# Swapping side chains on a minibinder against a BD-FAE-like protein

The surface covered by this binder consisted mostly of loops, with a short stretch of helix, and mixed polar and charged side chains with small nonpolar patches. It belonged to a BD-FAE-like domain-containing protein from Lachnospiraceae.

Target sequence: MRNEQIKIQVEGSGKDVCLETYILGDVMDGARNRKTPLVLICPGGGYAMTSNREAEPIALQFNSMGYQAAVLRYSCAPAVYPTALCEVAQSVKLIREHAEDWNVDAEKIIVMGFSAGGHLAASYGVFWNESWLTEKMQCDKQLLKPNGLVLCYPVISSKEEIAHQDSIKNLLGESYPEMKEQVSLEDKVGKHTPKTFLWHTFTDPVVPFWNSFRFAEALGKAGVPMEYHLYPQGGHGLSLANEQTANEEGKGVEKVCQSWVPLLRSWMLENFGLYS

The minibinder had 71 residues, arranged as two helices joined by a loop.

Starting sequence: SEEELERLERRRKHLQNAKDSVERELEEFEEEFGGSDDDGDSSYEDEREEFDAALARVDREIEETEEEMRQ

Predicted starting complex, target first:
């Protein structure tokens, strides 16, 4: 396995921003010329930190399915919009540049995120083709194109009724509240937004389910294919919702929600296959 | 250089707001996933290390900003 930390640097990046790779070894020693999708994972943490519980455990799930994975440790407060977004773009560009060496299908890069990392992933899904971004990254927009989104209990809206206020304030810093409409992502969905898998809990006490619900509605209005699972119970930040990502007392175990992983696997297979 | 000092004061305020936000995120994490303080939960300790690193980063930037304001 290539398990490396590759420095990511854009204007405004923090010192410790990196891409953590989980690239599977070729057990066939080149006897089979095969490439697989890669999932780029943006952990949650309110744009204040990047959660370990939503990093390696998730990457290893994709590796067990046969997919390549990488985790972006993106800039958080006091870094501000659009620094983290540019770091996703730089990571996607880097992944495509290494696709041959990493056995990645360059046409099958899926951007995934949890909570505030879900906001980052969705932000990339709605903004990837913006001319200001391609100019800033100094590349063709096709090098930046995400082929799928996976959004796990995501922050989406900046609207006061449903926003996770700390995430929006951390993201915008001194530009809050003036720029809050720019980062209310339910209003930015269009035909360029990639096919999307979403899940959330109805009872999430931190990020109201309306965040994913309004994004799913916007996907529907834009004609973007999507699969949405809204579970009737569970808190925020469940990750795998099993003992691996729970504490020793079982907080964070939610059996009803554990099906999100095999449902995502089926969605990945249907939309991207395993090998190409 | 009064404009420079005003910018540094705005930066210091932004950094303090970021610190307060990290502390709120840690508090939420402890409410959801905190357990007995005596035994140390290894998954809890790993996540807490990320919060501690975030706090240290923000504190270091506050200190650097305050030093720059003194010049």
């Amino acid at each position: 396995m290539r398990n490396e930390q590759i420095k990511i640097q854009v204007e405004g990046s923090g010192k410790d921003v990196c891409l953590e790779t989980y690239i599977l070894g070729d057990v066939m020693d080149g006897a089979r010329n095969r490439k697989t999708p890669l999932v780029l994972i943006c952990p949650g943490g309110g744009y204040a930190m990047t959660s370990n519980r939503e990093a390696e455990p998730i990457a290893l799930q994709f590796n067990s399915m046969g997919y390549q994975a990488a985790v972006l440790r993106y800039s958080c407060a006091p870094a501000v919009y659009p620094t983290a977004l540019c770091e996703v773009a730089q990571s996607v560009k880097l992944i495509r540049e290494h696709a041959e060496d990493w056995n990645v299908d360059a046409e099958k890069i899926i951007v995934m995120g949890f909570s505030a990392g879900g906001h980052l992933a969705a932000s990339y899904g709605v903004f990837w083709n913006e001319s200001w971004l391609t100019e800033k990254m100094q590349c063709d927009k096709q090098l930046l194109k995400p082929n799928g989104l996976v959004l796990c209990y995501p922050v989406i809206s900046s609207k006061e009724e449903i926003a996770h206020q700390d995430s929006i304030k951390n993201l915008l810093g001194e530009s809050y509240p003036e720029m809050k409409e720019q980062v209310s992502l339910e209003d930015k969905v269009g035909k360029h937004t990639p096919k999307t898998f979403l899940w959330h809990t109805f009872t999430d006490p931190v990020v109201p389910f309306w965040n994913s619900f309004r994004f799913a509605e916007a996907l529907g209005k834009a004609g973007v294919p999507m699969e949405y699972h809204l579970y009737p119970q569970g808190g925020h930040g469940l990750s795998l919702a099993n003992e691996q990502t729970a504490n020793e007392e079982g907080k964070g175990v939610e059996k009803v929600c554990q099906s999100w992983v095999p449902l995502l696997r089926s969605w990945m297979l249907e939309n991207f296959g395993l090998y190409s | 250089s009064e404009e420079e000092l005003e910018r540094l004061e705005r930066r210091r305020k932004h950094l303090q707001n970021a610190k307060d936000s990290v502390e709120r995120e840690l508090e939420e994490f402890e409410e959801e996933f905190g357990g007995s303080d005596d035994d140390g939960d290894s998954s809890y300790e790993d996540e807490r290390e990320e919060f501690d690193a975030a706090l240290a980063r923000v504190d270091r930037e506050i200190e650097e900003t305050e030093e720059e304001m003194r010049q």

Every swap was made in the binder, and each candidate was compared with the best design so far. All structures and changes in binding came from computation, not experiment.

## Ser43Glu

Ser43Glu, in the second helix, scored about level with the starting design. The serine had only grazed target Ala246, and glutamate added equally faint contact with target Arg53 and Gln244. No salt bridge to the arginine appeared, and the swap was not kept.

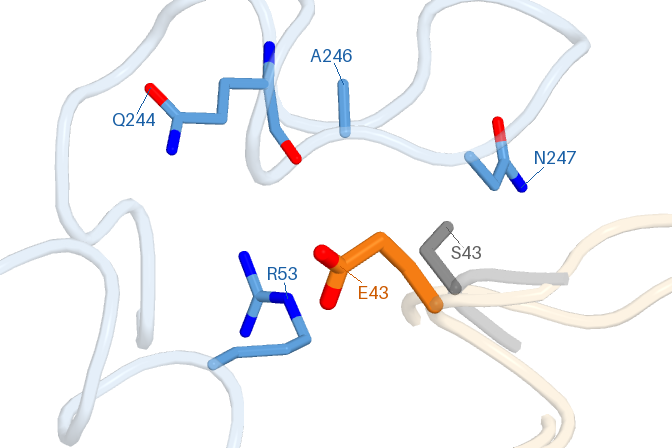
Ser43Glu, with the old side chain in gray, the new one in orange, and target Arg53, Gln244, Ala246 and Asn247 in blue. Here and below, any dashes link polar atoms that lie close in one sampled model; only those that persist from model to model count as bonds in the text.

## Phe33Arg and Glu61Asp

Phe33Arg in the first helix, paired with Glu61Asp in the second, was disfavored by the calculation and dropped. Binder Phe33 had rested against target Arg53, Lys251 and Gly252, while Glu61 had merely brushed target Pro78. The candidate could not be placed reliably on the target. Putting a positive charge between basic residues was a plausible cause, although neither swap was tested alone.

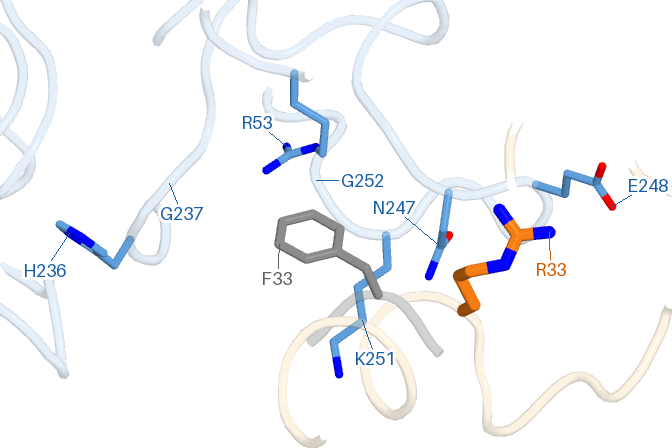
Phe33Arg, with target residues including Arg53, Asn247, Lys251 and Gly252.

## Glu25Gln

The predicted effect of Glu25Gln, in the first helix, was neutral. Glutamate had sat near the like charge of target Asp166. The uncharged glutamine hydrogen-bonded to the backbone of target Gly46 and lay against His164 and Asp166. These tidier contacts did not explain the lack of gain, and glutamate stayed.

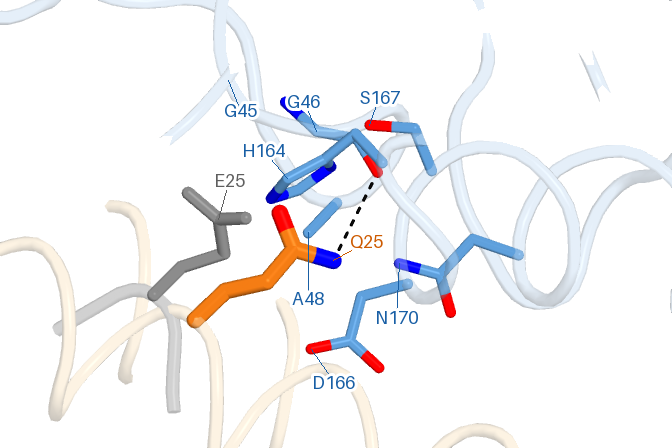
Glu25Gln, shown with target Gly46, His164, Asp166 and their neighbors.

## Ala18Lys and Asp41Arg

A candidate with Ala18Lys in the first helix and Asp41Arg in the loop scored far below the best design so far and was discarded. Alanine had lightly touched target Ala77 and Asn170. Aspartate had contacted target Asn247 and hydrogen-bonded to the Glu248 backbone. No trustworthy pose emerged, so crowding by lysine and loss of the loop contacts both remained possible explanations.

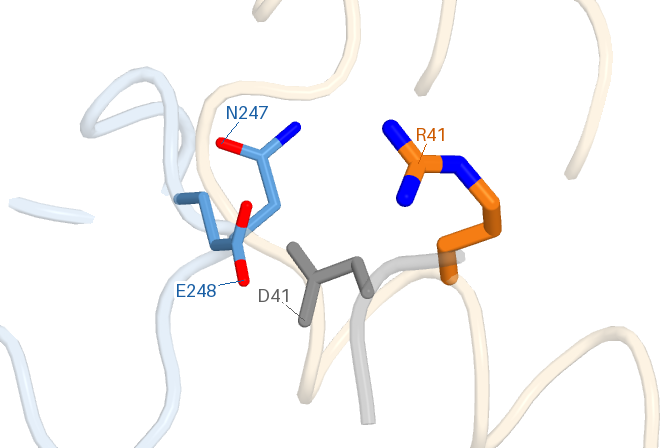
Asp41Arg, laid onto the earlier design's pose, with target Asn247 and Glu248.

## Arg10Lys

Arg10Lys, early in the first helix, made little difference in silico and was not adopted. Arginine had formed a salt bridge with target Glu174, whereas lysine simply leaned against that residue. This suggested that the exact geometry mattered little, at least while a positive charge remained nearby.

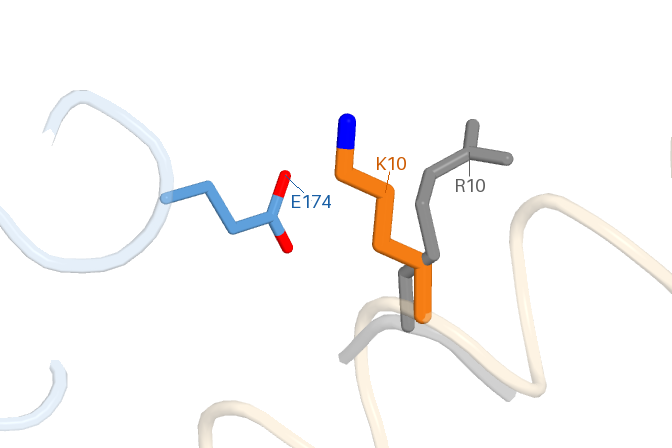
Arg10Lys beside target Glu174.

## Leu15Phe

Leu15Phe, also in the first helix, was predicted to destabilize the complex. Leucine had packed against target Pro78, but with phenylalanine the binder's placement became uncertain. Both side chains are hydrophobic, so the likelier problem was shape, with the larger, rigid ring fitting poorly against the proline. Leucine was retained.

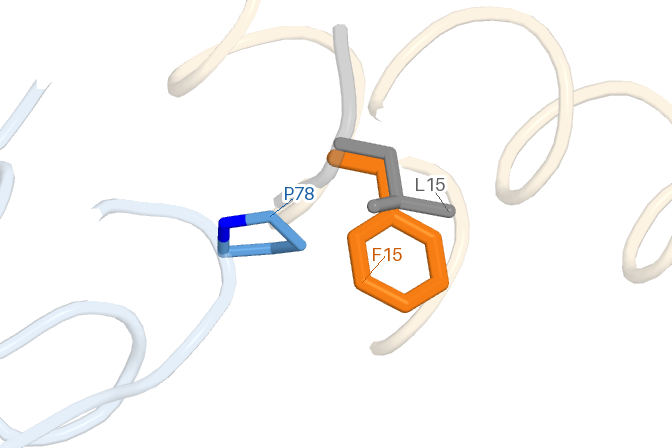
Leu15Phe beside target Pro78.

## Ser21Gln

Ser21Gln, midway along the first helix, was strongly disfavored by the calculation and rejected. Serine had hydrogen-bonded to target Asn170, and the candidate gave no dependable model of the complex. Glutamine can make hydrogen bonds too, but it was probably too long for a gap that a short hydroxyl side chain already spanned.

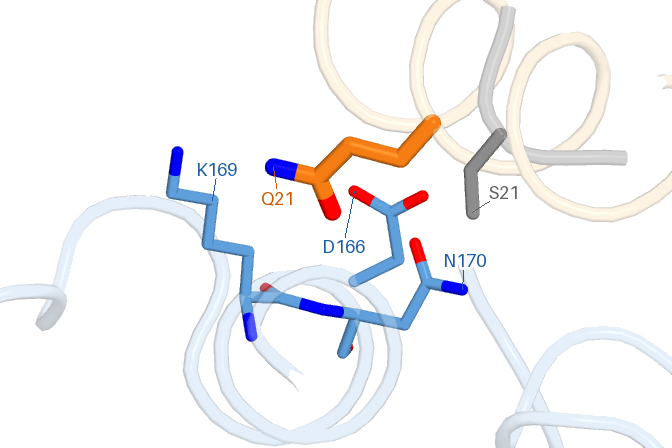
Ser21Gln with target Asp166, Lys169 and Asn170.

## Ser43Pro

Ser43Pro scored on a par with the best design so far and was not carried forward. Like serine, proline only skimmed target Ala246, and nearby binder Asp41 lost both its contact with target Glu248 and the associated charge repulsion. Proline is often tolerated at the beginning of a helix, which may have applied here.

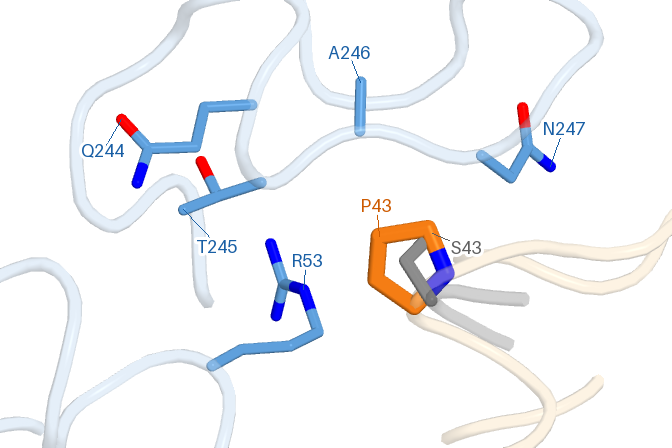
Ser43Pro with target Arg53 and the stretch from Gln244 to Asn247.

## Ser43Pro and Phe51Met

Combining Ser43Pro with Phe51Met, further along the second helix, gave a candidate that underperformed in silico and was set aside. Binder Phe51 had lain against target Met49, and the new contacts could not be assigned with confidence. Because the proline alone had been neutral, suspicion fell on Phe51Met, whose flexible chain may have been a poor substitute for a flat ring.

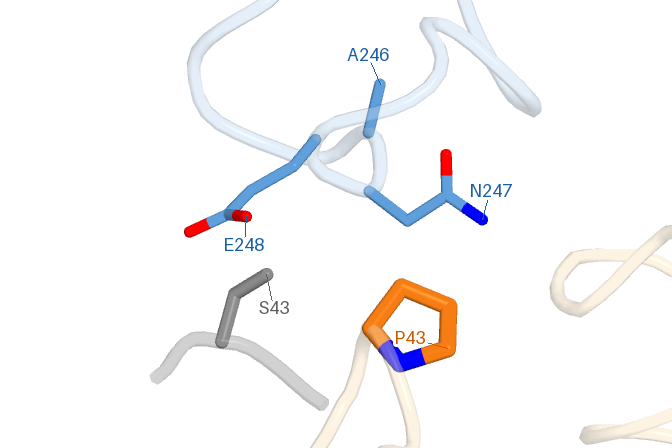
Ser43Pro, laid onto the earlier design's pose, with target Ala246, Asn247 and Glu248.

## Glu28Tyr

Glu28Tyr, in the first helix, was predicted to stabilize the complex, and this candidate became the best design so far. Glutamate had hardly reached target His164 and Val206. Tyrosine settled against target Val206 and His236 and hydrogen-bonded to the His236 backbone. Its broad ring and polar tip probably suited a site offering both nonpolar surface and an available backbone partner.

Elsewhere, binder Gly34 gained a backbone hydrogen bond to target Asn247, binder Val22 lost contact with target Ala48, and binder Glu25 no longer sat close to target Asp166.

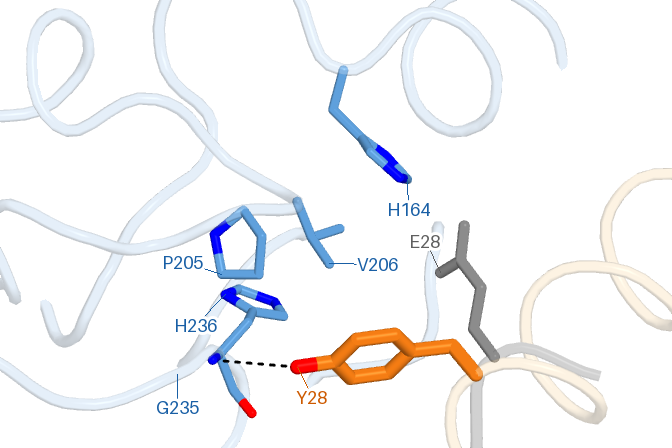
Glu28Tyr with target His164, Pro205, Val206, Gly235 and His236.

## Ser1Gly and Glu32Gln

Added to the Tyr28 design, Ser1Gly and Glu32Gln left the prediction essentially unchanged, and neither was kept. The binder's first residue made no lasting target contact in either form. Near the end of the first helix, Glu32 had grazed target Lys251, and glutamine was similarly marginal against Lys251 and Gly252.

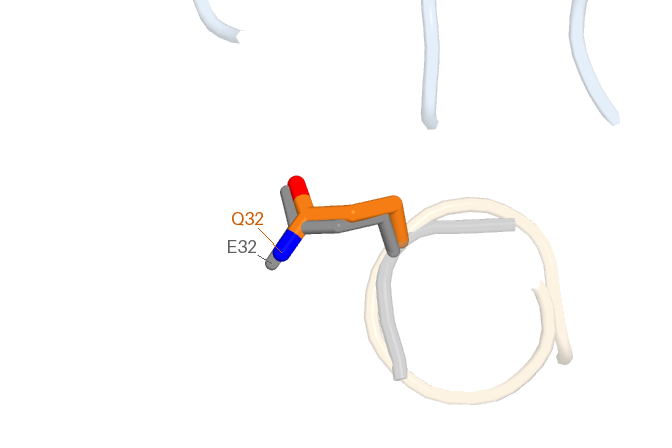
Glu32Gln, with no target residue close enough to be drawn.

## His14Phe

The predicted effect of His14Phe, in the first helix, was positive, so it joined Tyr28 in the best design so far. Histidine had contacted target Pro78, Val80, Asn170 and Gly173 and hydrogen-bonded to the Pro78 backbone. Phenylalanine kept the same neighbors without that bond. On this partly nonpolar patch, a more hydrophobic ring was apparently worth more than the polar interaction.

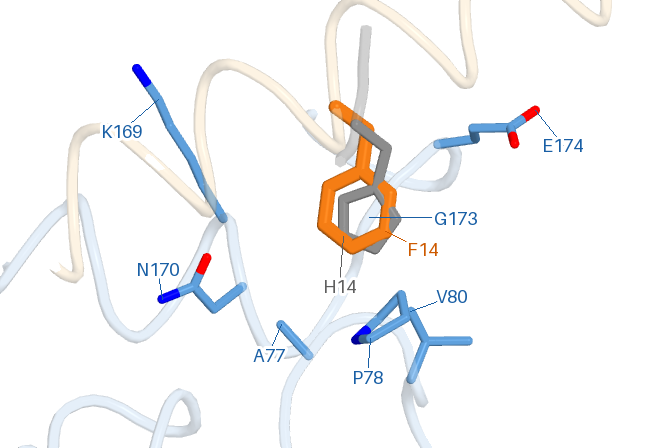
His14Phe, with target residues including Pro78, Val80, Asn170 and Gly173.

## Asn17His and Ser43Glu

Asn17His in the first helix, together with Ser43Glu, was neither favored nor disfavored by the calculation. Asparagine had lacked a consistent partner, whereas histidine reached target Asp166 and Lys169. Binder position 43 made no stable contact before or after, and binder Ser36 lost a backbone hydrogen bond to target Glu249. The added packing brought no net predicted benefit, and the pair was left out.

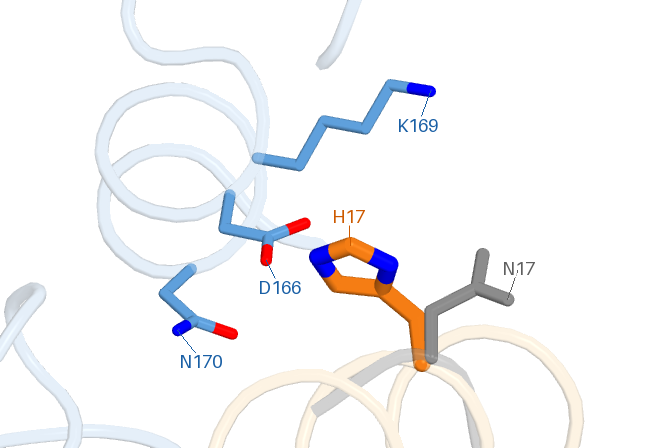
Asn17His with target Asp166, Lys169 and Asn170.

## Asn17His and Ala18Val

Asn17His with the adjacent Ala18Val scored above the best design so far, and both swaps were kept. Histidine again met target Asp166 and Lys169, and now also hydrogen-bonded to Asn170. Valine packed against target Ala77, which alanine had only brushed. Among other shifts, binder Glu50 gained a hydrogen bond to target Asn52, while binder Ser36 and Arg57 lost theirs to target Glu249 and Ala48, respectively.

Comparison with the previous candidate suggested that valine mattered, perhaps by filling a gap too small for the lysine tried earlier. It was never tested alone, however, so the gain belonged to the pair.

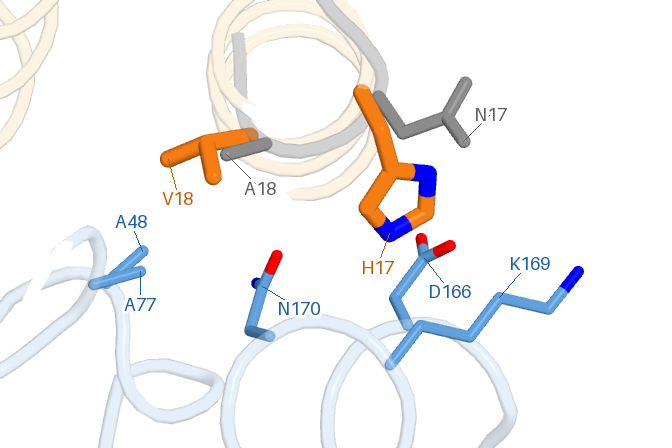
Asn17His and Ala18Val with target Ala48, Ala77, Asp166, Lys169 and Asn170.

## The final design and the target's preferences

The overall best design carried His14Phe, Asn17His, Ala18Val and Glu28Tyr. It scored far above the start, and its interface was predicted with confidence.

Final sequence: SEEELERLERRRKFLQHVKDSVERELEYFEEEFGGSDDDGDSSYEDEREEFDAALARVDREIEETEEEMRQ

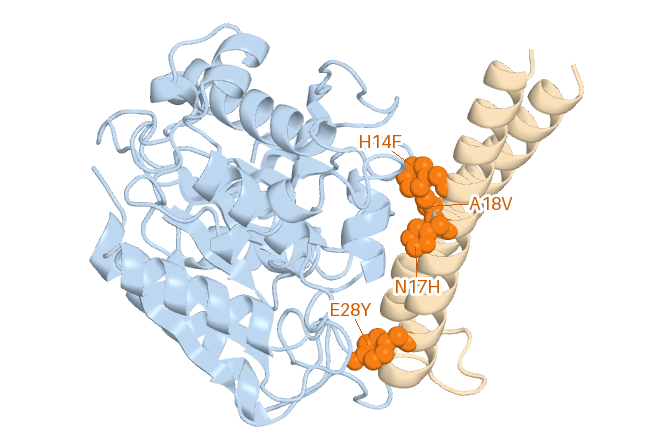
The final complex, with the target in pale blue, the binder in pale orange, and the His14Phe, Asn17His, Ala18Val and Glu28Tyr side chains as orange spheres.

The predictions favored a first helix with closely fitted side chains. That meant a hydrophobic ring at binder position 14 against target Pro78 and Val80, and a tyrosine at 28 reaching target Val206 and the His236 backbone. Between them, they favored histidine at 17 by target Asp166, Lys169 and Asn170, paired with a compact valine at 18 on target Ala77.

They also favored keeping binder Leu15 and the small, polar Ser21 and, less directly, the rings of Phe33 and Phe51. Binder Asp46, Glu47 and Glu50 hydrogen-bonded to the target loop from Ser51 to Arg53, although they were never varied. The swaps tried at binder positions 1, 10, 25, 32 and 43 mattered little. The clearest things to avoid were bulkier side chains at 15 and 21, while long, positively charged residues at 18, 33 and 41 were suspect only on the evidence of paired swaps.